Side-chain swaps in a minibinder against a sigma-70 region 2 protein

The target is an RNA polymerase sigma-70 region 2 domain-containing protein from Flavobacteriia.

Target sequence: MPKEETNILKQLADGNKIVIQELYTAVFPKVVSFILKNKGDRADAEDIFQKALLQLIARYKVKSFIIESSFEAYLFTVCKNLWRRELNKEKKRVTNDAVVELSREEDDMTMAALEQEKWELFQEKLNEISDNCKQLLQLFFQKTPYKKIVEKLGYSSDNVVRQRIFNCKSQLAKLIKKDPRYNDIKEL

Starting binder sequence: NFILNQPFPSDPREAIIQFLMDYQGYSRSQAIRLYDLMKDFFGDDLDEVFKDFVDKVRNIDDEDVANDIFNEFVDLIDFVADFFGGNI

The two are predicted to dock like this:
């Protein structure tokens, strides 16, 4: 109950200028730094930050929710994701316009190292999750048909298996997000 | 839920793409790429997973429960985009 009155999303949706200014002070410099390091400028950072706030406000108005972790870290993550989406648009425009195709070996090696780190973290958390979820997710990622999973593990139906696998995926994502290495991966 | 009462295209892939565009702010090309990543993560029954999500949000009387279901799905989409879709 008291958390509703301190909910940053509610304050943003209400147009609280003090809260908006506090977020600009706390988060925007990090967004600028990230975007400058990633082929953008300050104007891009301003556009991305504003888009992030508007998107979160719109989402909150659809469904009220509370961010239990640091809202500043969450907002920064949203900004990074929005910028990565803009970079993907730029890559497509460059390729389509027959500009010099550049496949720098450095970029390829950086992407390969990042993918390996992601897969190592994924595998580590898959081994740490509950035995039941590990078993279900291993069968799922091996492309085992749900009917076969039902038979092997004694579930009552395909729908029960589907729901349990969904919950296991949610738990796996939560374990990955809690690991400090997740923040390092996302910052790239 | 007021926003999920809007009709989606009958084609399941287009319905998911429209959701990503309208509720998550993706461009169509971004939504197509994210759909493909979601297909890898959720598997061949992604369409059924999305249908179940929409049906639950629309039909649960308790708004707090419906909101939790909506946020859980969106959080998984964000995870897929961040963890599997992140590139320089």
């Amino acid at each position: 109950m008291p958390k509703e009155e301190t909910n940053i999303l509610k304050q943003l949706a209400d147009g609280n200028k003090i809260v908006i200014q506090e977020l600009y002070t706390a988060v925007f410099p990090k967004v600028v730094s990230f975007i400058l390091k990633n082929k953008g400028d300050r104007a891009d950072a301003e556009d991305i930050f504003q888009k992030a706030l508007l998107q979160l406000i719109a989402r909150y108005k659809v469904k009220s929710f509370i961010i239990e972790s640091s809202f500043e870290a969450y907002l920064f993550t949203v900004c990074k994701n929005l910028w990565r989406r803009e970079l993907n648009k730029e890559k497509k425009r460059v390729t389509n316009d027959a500009v010099v195709e550049l496949s720098r070996e450095e970029d390829d090696m950086t992407m390969a190292a990042l993918e390996q780190e992601k897969w190592e973290l994924f595998q580590e958390k898959l081994n740490e999750i509950s035995d039941n979820c590990k078993q279900l997710l291993q069968l799922f990622f091996q492309k085992t048909p749900y009917k076969k999973i039902v038979e092997k593990l004694g579930y009552s139906s395909d729908n029960v298996v589907r729901q349990r696998i969904f919950n296991c995926k949610s738990q796996l994502a939560k374990l990955i997000k809690k690991d400090p290495r997740y923040n390092d991966i996302k910052e790239l | 839920n007021f926003i999920l009462n809007q009709p989606f295209p009958s084609d399941p892939r287009e319905a998911i793409i429209q959701f990503l565009m309208d509720y998550q702010g993706y461009s169509r090309s971004q939504a197509i790429r994210l759909y493909d990543l979601m297909k890898d993560f959720f598997g061949d029954d992604l369409d059924e997973v999305f249908k179940d999500f929409v049906d639950k949000v629309r039909n649960i009387d308790d708004e707090d429960v419906a909101n939790d279901i909506f946020n859980e799905f969106v959080d998984l989409i964000d995870f897929v985009a961040d963890f599997f879709g992140g590139n320089i």

All structures and binding effects described here are computed predictions, not experimental measurements.

Design 1. V49D/D75L/F79V is computed to be favorable relative to the starting binder. In helix 3, D49 turns a packing contact with target R162 into a salt bridge and stays against target F166. In helix 4, D75 only grazes target K177, whereas L75 lies against A173, K174 and K177, plausibly using the nonpolar stems of the lysines. The smaller V79 keeps target A173 and I176 but gives up K177 and Y182. As the pose shifts, binder F41 reaches target F141 and binder E72 pairs with target K174, while the salt bridge from binder D45 to R162 is among the contacts lost. The gain cannot be assigned to one swap, and all three enter the running best.

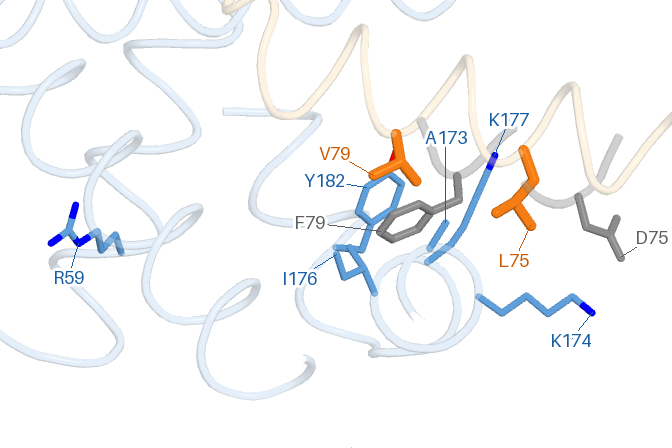
F79V and D75L near target A173, K174, I176, K177 and Y182, with old side chains in gray, new ones in orange and target residues in blue. Only one of the repeated predictions is pictured each time, with dashes for its possible hydrogen bonds; the text goes by what most predictions agree on, which may be fewer bonds.

Design 2. With F83I, predicted affinity is higher. F83, in helix 4, touches target K118, L121, I176 and Y182, and isoleucine keeps all but L121 in a shifted pose. The gain comes without an added contact at this position, so a compact, branched hydrophobe may simply fit here better than a ring. I83 is carried forward.

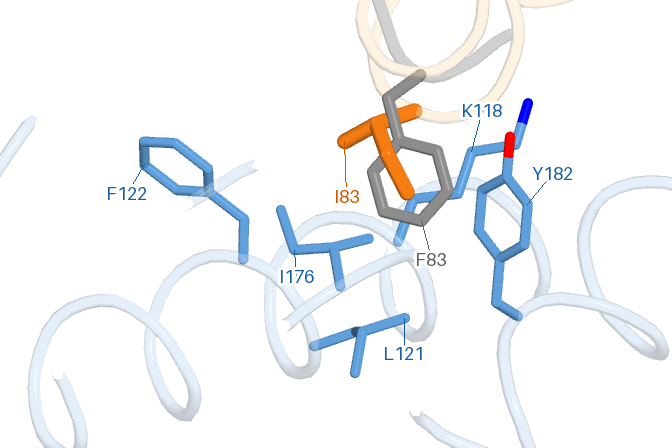
F83I among target K118, L121, F122, I176 and Y182.

Design 3. F41Y/L75A/I83R is computed to be strongly unfavorable, and the binder has no reliable placement on the target. In the running best, F41 in helix 2 meets target F141 and K169, L75 covers A173, K174 and K177, and I83 sits by K118, I176 and Y182. The swaps add a hydroxyl to the first patch, remove most of the side chain from the second and bring a positive charge beside K118 in the third. Any of these could contribute, and none is kept.

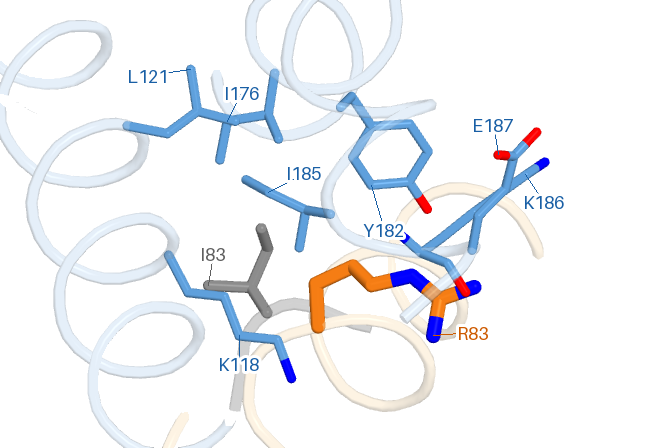
I83R laid onto the earlier design's pose, near target K118, L121, I176 and Y182.

Design 4. Predicted affinity is much lower for F42E/E72I/L76F. No dependable pose emerges, so only the old contacts offer clues. Glutamate replaces a ring that rests on target F166, isoleucine cannot form E72's salt bridge with target K174, and phenylalanine may crowd the space L76 occupies against target F166, K169 and S170. The running best stands.

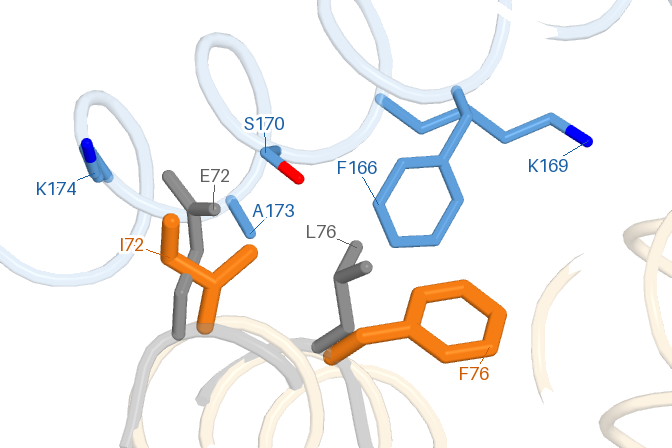
L76F and E72I laid onto the earlier design's pose, beside target F166, K169, S170, A173 and K174.

Design 5. E72I/V79P gives a large drop in predicted affinity and leaves the binding geometry uncertain. Position 72 again loses the acid that pairs with target K174. Proline replaces the valine facing target A173 and I176 and, lacking a backbone amide hydrogen, may distort helix 4. Although E72I appears in design 4 too, the proline could account for this loss by itself. Both swaps are dropped.

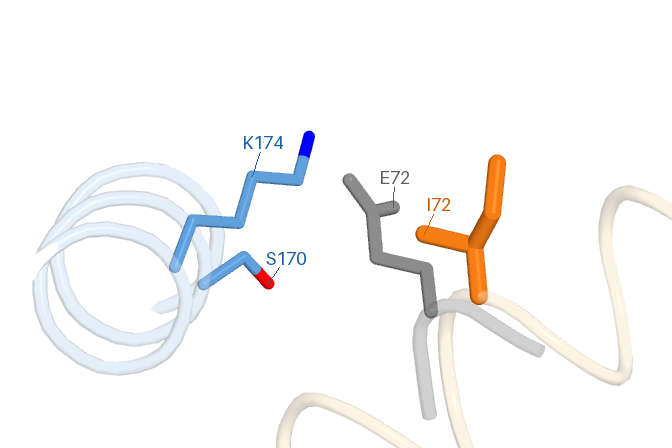
E72I laid onto the earlier design's pose, with target S170 and K174.

Design 6. For P9G/L75R/V79F, predicted affinity is far below that of the running best. Loop position 9 has no stable target contact in either form. R75 trades leucine's packing against target A173, K174 and K177 for a backbone hydrogen bond with K177, and brings a positive charge toward those lysines. F79 keeps target A173 and I176 and adds F122, but in the shifted pose binder L76 leaves target K169 and binder I83 leaves target I176. The larger ring may gain its contact at its neighbors' expense. The design is set aside.

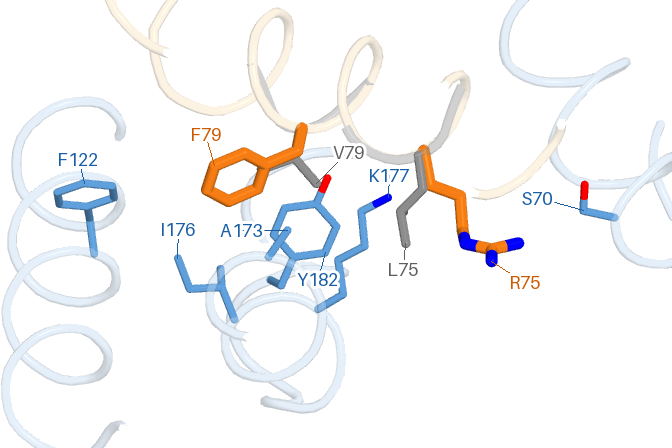
V79F and L75R near target F122, A173, I176, K177 and Y182, with the old binder laid onto the new pose.

Design 7. E72K/L75D/I83F is computed to be unfavorable. K72 loses the contact with target S170 and the salt bridge to K174, as expected when like charges face each other. D75 forms a salt bridge with target K177 but no longer covers A173 or K174. F83 adds target L121 and F122, yet reverses the swap favored in design 2. The pose shifts and binder D78 also pairs with K177, but the new contacts evidently do not offset the losses. The running best is unchanged.

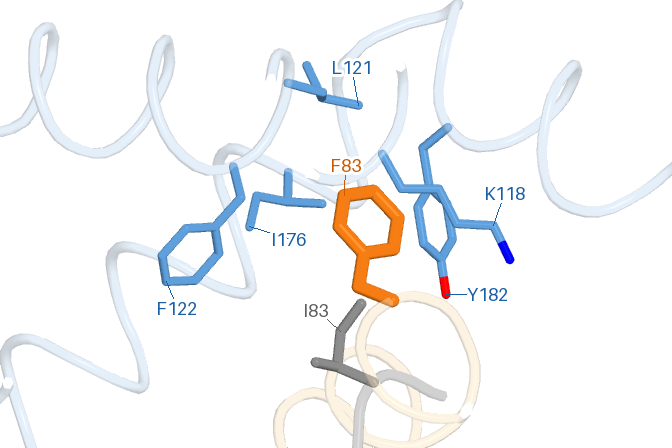
I83F with target K118, L121, F122, I176 and Y182.

Design 8. D45E lowers predicted affinity. At this helix 3 position, both acids lie against target Y146 and R162, but only aspartate hydrogen-bonds to Y146. Since the charge is the same, the likely cause is length: an extra methylene moves the carboxylate out of position, and the pose shifts. D45 stays.

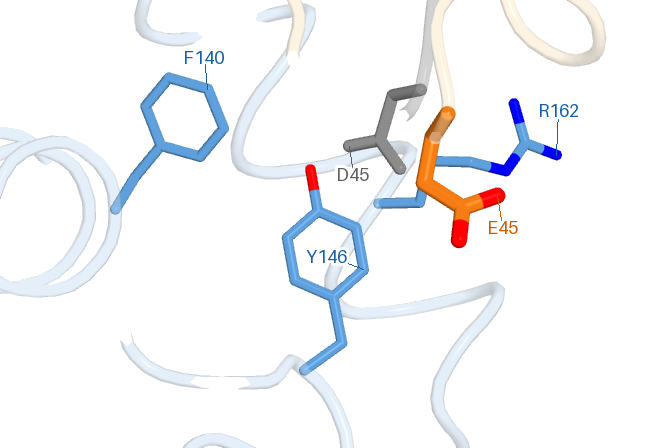
D45E near target F140, Y146 and R162.

Design 9. F42L leaves predicted affinity about the same. Leucine keeps the backbone hydrogen bond between helix 2 and target K169 but loses the ring's contact with target F166. In the adjusted pose, binder F41 trades packing against K169 for target F122, and binder L76 leaves target S170. The ring at 42 therefore seems dispensable when another hydrophobe replaces it, though the running best retains F42.

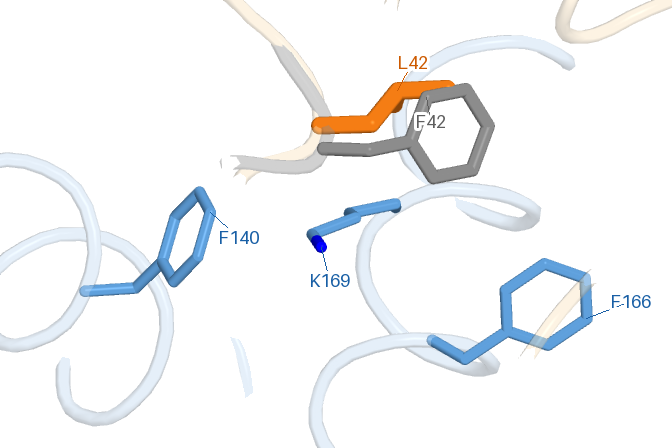
F42L beside target F140, F166 and K169.

Design 10. L76A/F84V is computed to be highly unfavorable, with no well-defined complex. Both swaps shrink hydrophobic side chains in helix 4. Alanine probably cannot span target F166, K169 and S170 as L76 does, and valine may fall short of target F122, the partner of F84. Their separate costs are unknown, and neither is adopted.

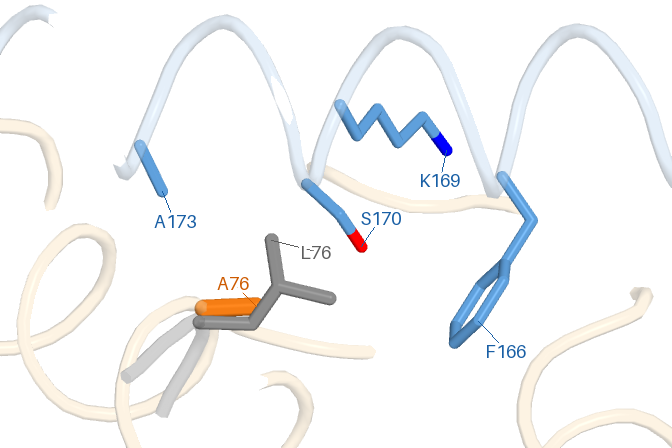
L76A facing target F166, K169, S170 and A173.

Design 11. Predicted affinity falls sharply with F41E/E48W, and the binder's position becomes uncertain. Glutamate at 41 could in principle pair with target K169, but it removes the aromatic surface that meets target F141. Tryptophan at 48 puts a bulky ring where glutamate lies along target R162. Lost packing and crowding are both plausible causes, and the pair is discarded.

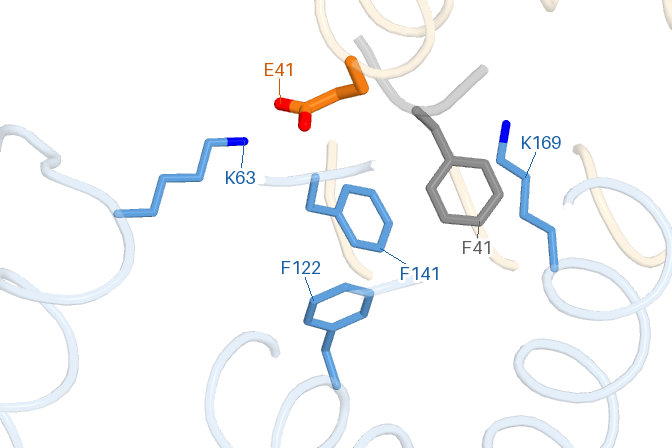
F41E laid onto the earlier design's pose, near target F122, F141 and K169.

Design 12. D45L/G86A is computed to be very unfavorable and yields no trustworthy pose. Leucine can neither make D45's hydrogen bond to target Y146 nor complement the charge of R162. Loop residue G86 only brushes target K118, although alanine could restrict the backbone there. Design 8 makes position 45 the likelier cause, without settling the matter. The running best stands.

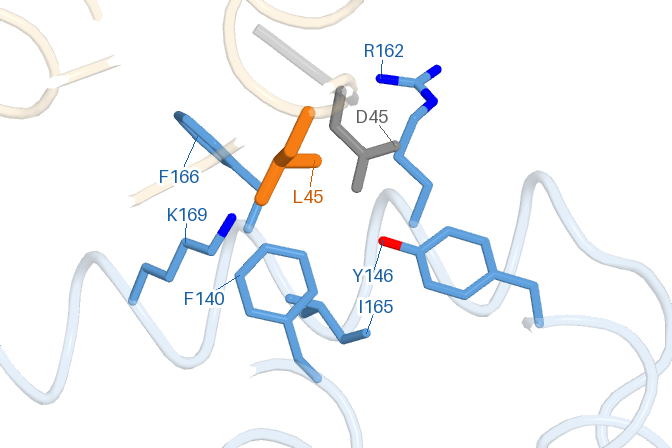
D45L laid onto the earlier design's pose, near target F140, Y146, R162 and F166.

Design 13. Predicted affinity is higher with E48Q/D82N. Each swap turns an acid into an amide of similar size. Q48 still lies against target R162. N82, in helix 4, keeps the hydrogen bond to target Y182 and the packing against Y182 and K186, but loses a backbone hydrogen bond with K118. The pose shifts, and binder D78 gains a backbone hydrogen bond with Y182. These contacts do not clearly explain the gain, though they suggest that neither position needs a charge. Both swaps join the running best.

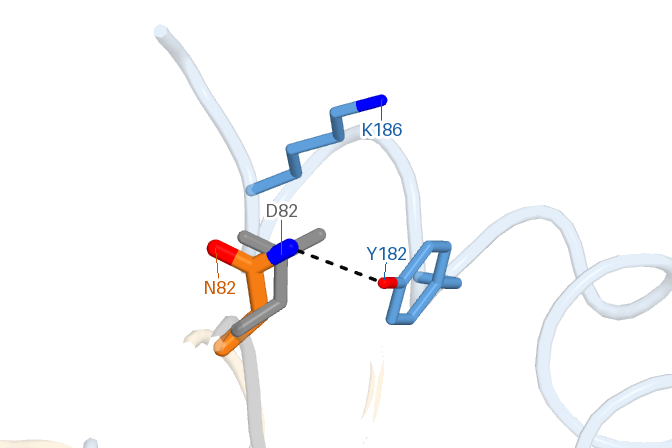
D82N with target Y182 and K186.

Design 14. F41I/D49L/L75G has much lower predicted affinity and no reliably modelled pose. Isoleucine removes the ring that meets target F141 and K169, and leucine at 49 cannot form the salt bridge with target R162. Glycine strips away the side chain covering target A173, K174 and K177 and may also loosen helix 4. Blame cannot be apportioned, and none of the swaps is retained.

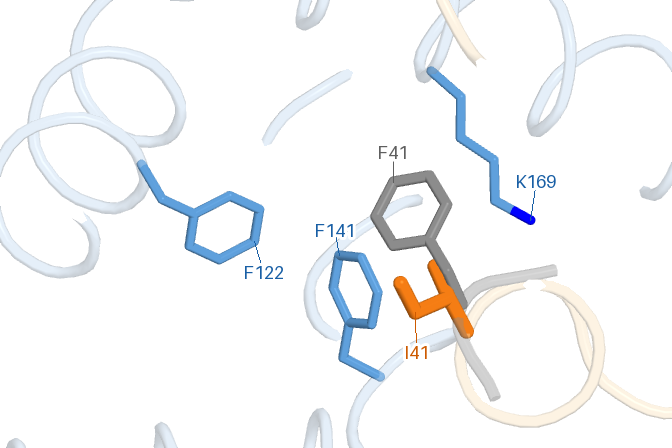
F41I laid onto the earlier design's pose, beside target F122, F141 and K169.

Design 15. F41Y/D68K is computed to be unfavorable. Tyrosine keeps the contact with target F141 but loses the one with K169, perhaps because its hydroxyl alters how the ring sits. Position 68, in helix 4, makes no lasting target contact as either residue. Binder E72 also comes away from target S170. The running best keeps F41 and D68.

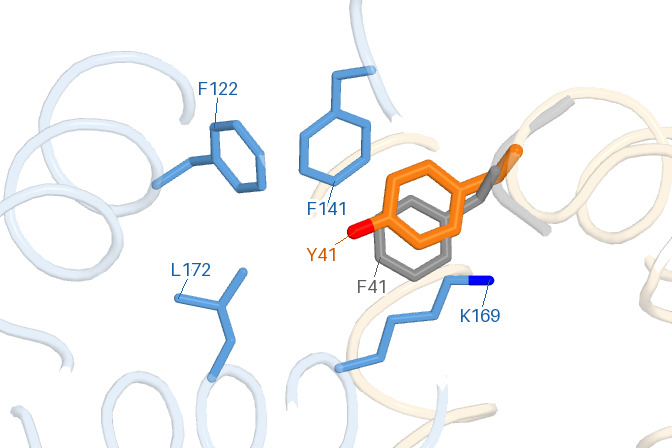
F41Y among target F122, F141, K169 and L172.

Design 16. D68K alone leaves predicted affinity essentially unchanged. The position remains clear of the target, while binder D40 picks up target K63 and binder E72 again leaves target S170. Because that loss recurs without a net penalty, the decline in design 15 most likely comes from F41Y. D68K is not carried forward.

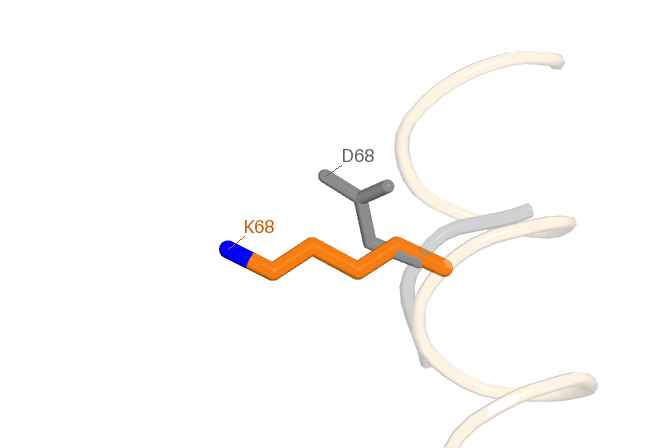
D68K, with no target residue close enough to be drawn.

Design 17. With L75K/N82Q/G85S, predicted affinity is far lower. K75 touches only target K177, abandoning A173 and K174 and adding a like charge beside the lysines. The longer Q82 stays against target Y182 and K186, but exchanges the hydrogen bond to Y182 for a backbone one with K118. In the loop, S85 still hydrogen-bonds to K118, where G85 does so through the backbone. The shifted pose adds contacts, including a salt bridge from binder D78 to target K177, which apparently do not compensate. These swaps are dropped.

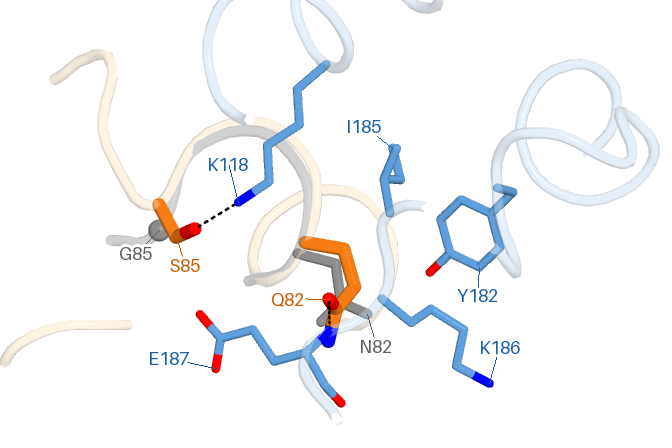
N82Q and G85S near target K118, Y182, I185 and K186.

The best binder overall is design 13, which carries E48Q/V49D/D75L/F79V/D82N/F83I. Its predicted affinity is much higher than that of the starting binder, and its interface is modelled with confidence.

Final binder sequence: NFILNQPFPSDPREAIIQFLMDYQGYSRSQAIRLYDLMKDFFGDDLDQDFKDFVDKVRNIDDEDVANDIFNEFVLLIDVVANIFGGNI

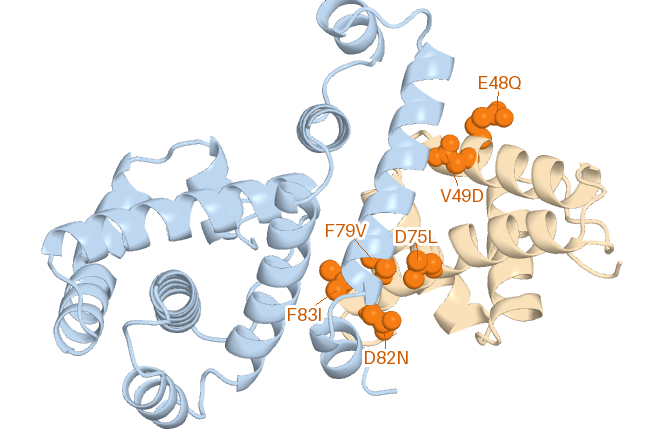
The final complex, with the target in pale blue, the binder in pale orange and side chains that differ from the start as orange spheres.

For this target, the predictions favor a hydrophobic binder face bordered by precisely placed polar groups. Binder F42, F73 and L76 gather around target F166, F41 meets F141 and K169, L75 covers A173 and the neighboring lysines, V79 and I83 share I176 and Y182, and F84 reaches F122. Among the polar groups, binder D49 and D52 pair with target R162, D45 hydrogen-bonds to Y146, E72 pairs with K174, and N82 hydrogen-bonds to Y182.

The clearest preferences are isoleucine over phenylalanine at binder position 83, aspartate over glutamate at 45, and phenylalanine over tyrosine at 41. Leucine is tolerated at 42 and lysine at 68. Evidence from combined swaps is less certain, but favors leucine at 75 and 76, valine at 79, acids at 49 and 72, and amides at 48 and 82. It argues against positive charges facing the target's lysines, proline or glycine within helix 4, and removal of the hydrophobic side chains at 41, 75 and 76. Extra contacts alone do not ensure higher predicted affinity, particularly when they displace existing ones.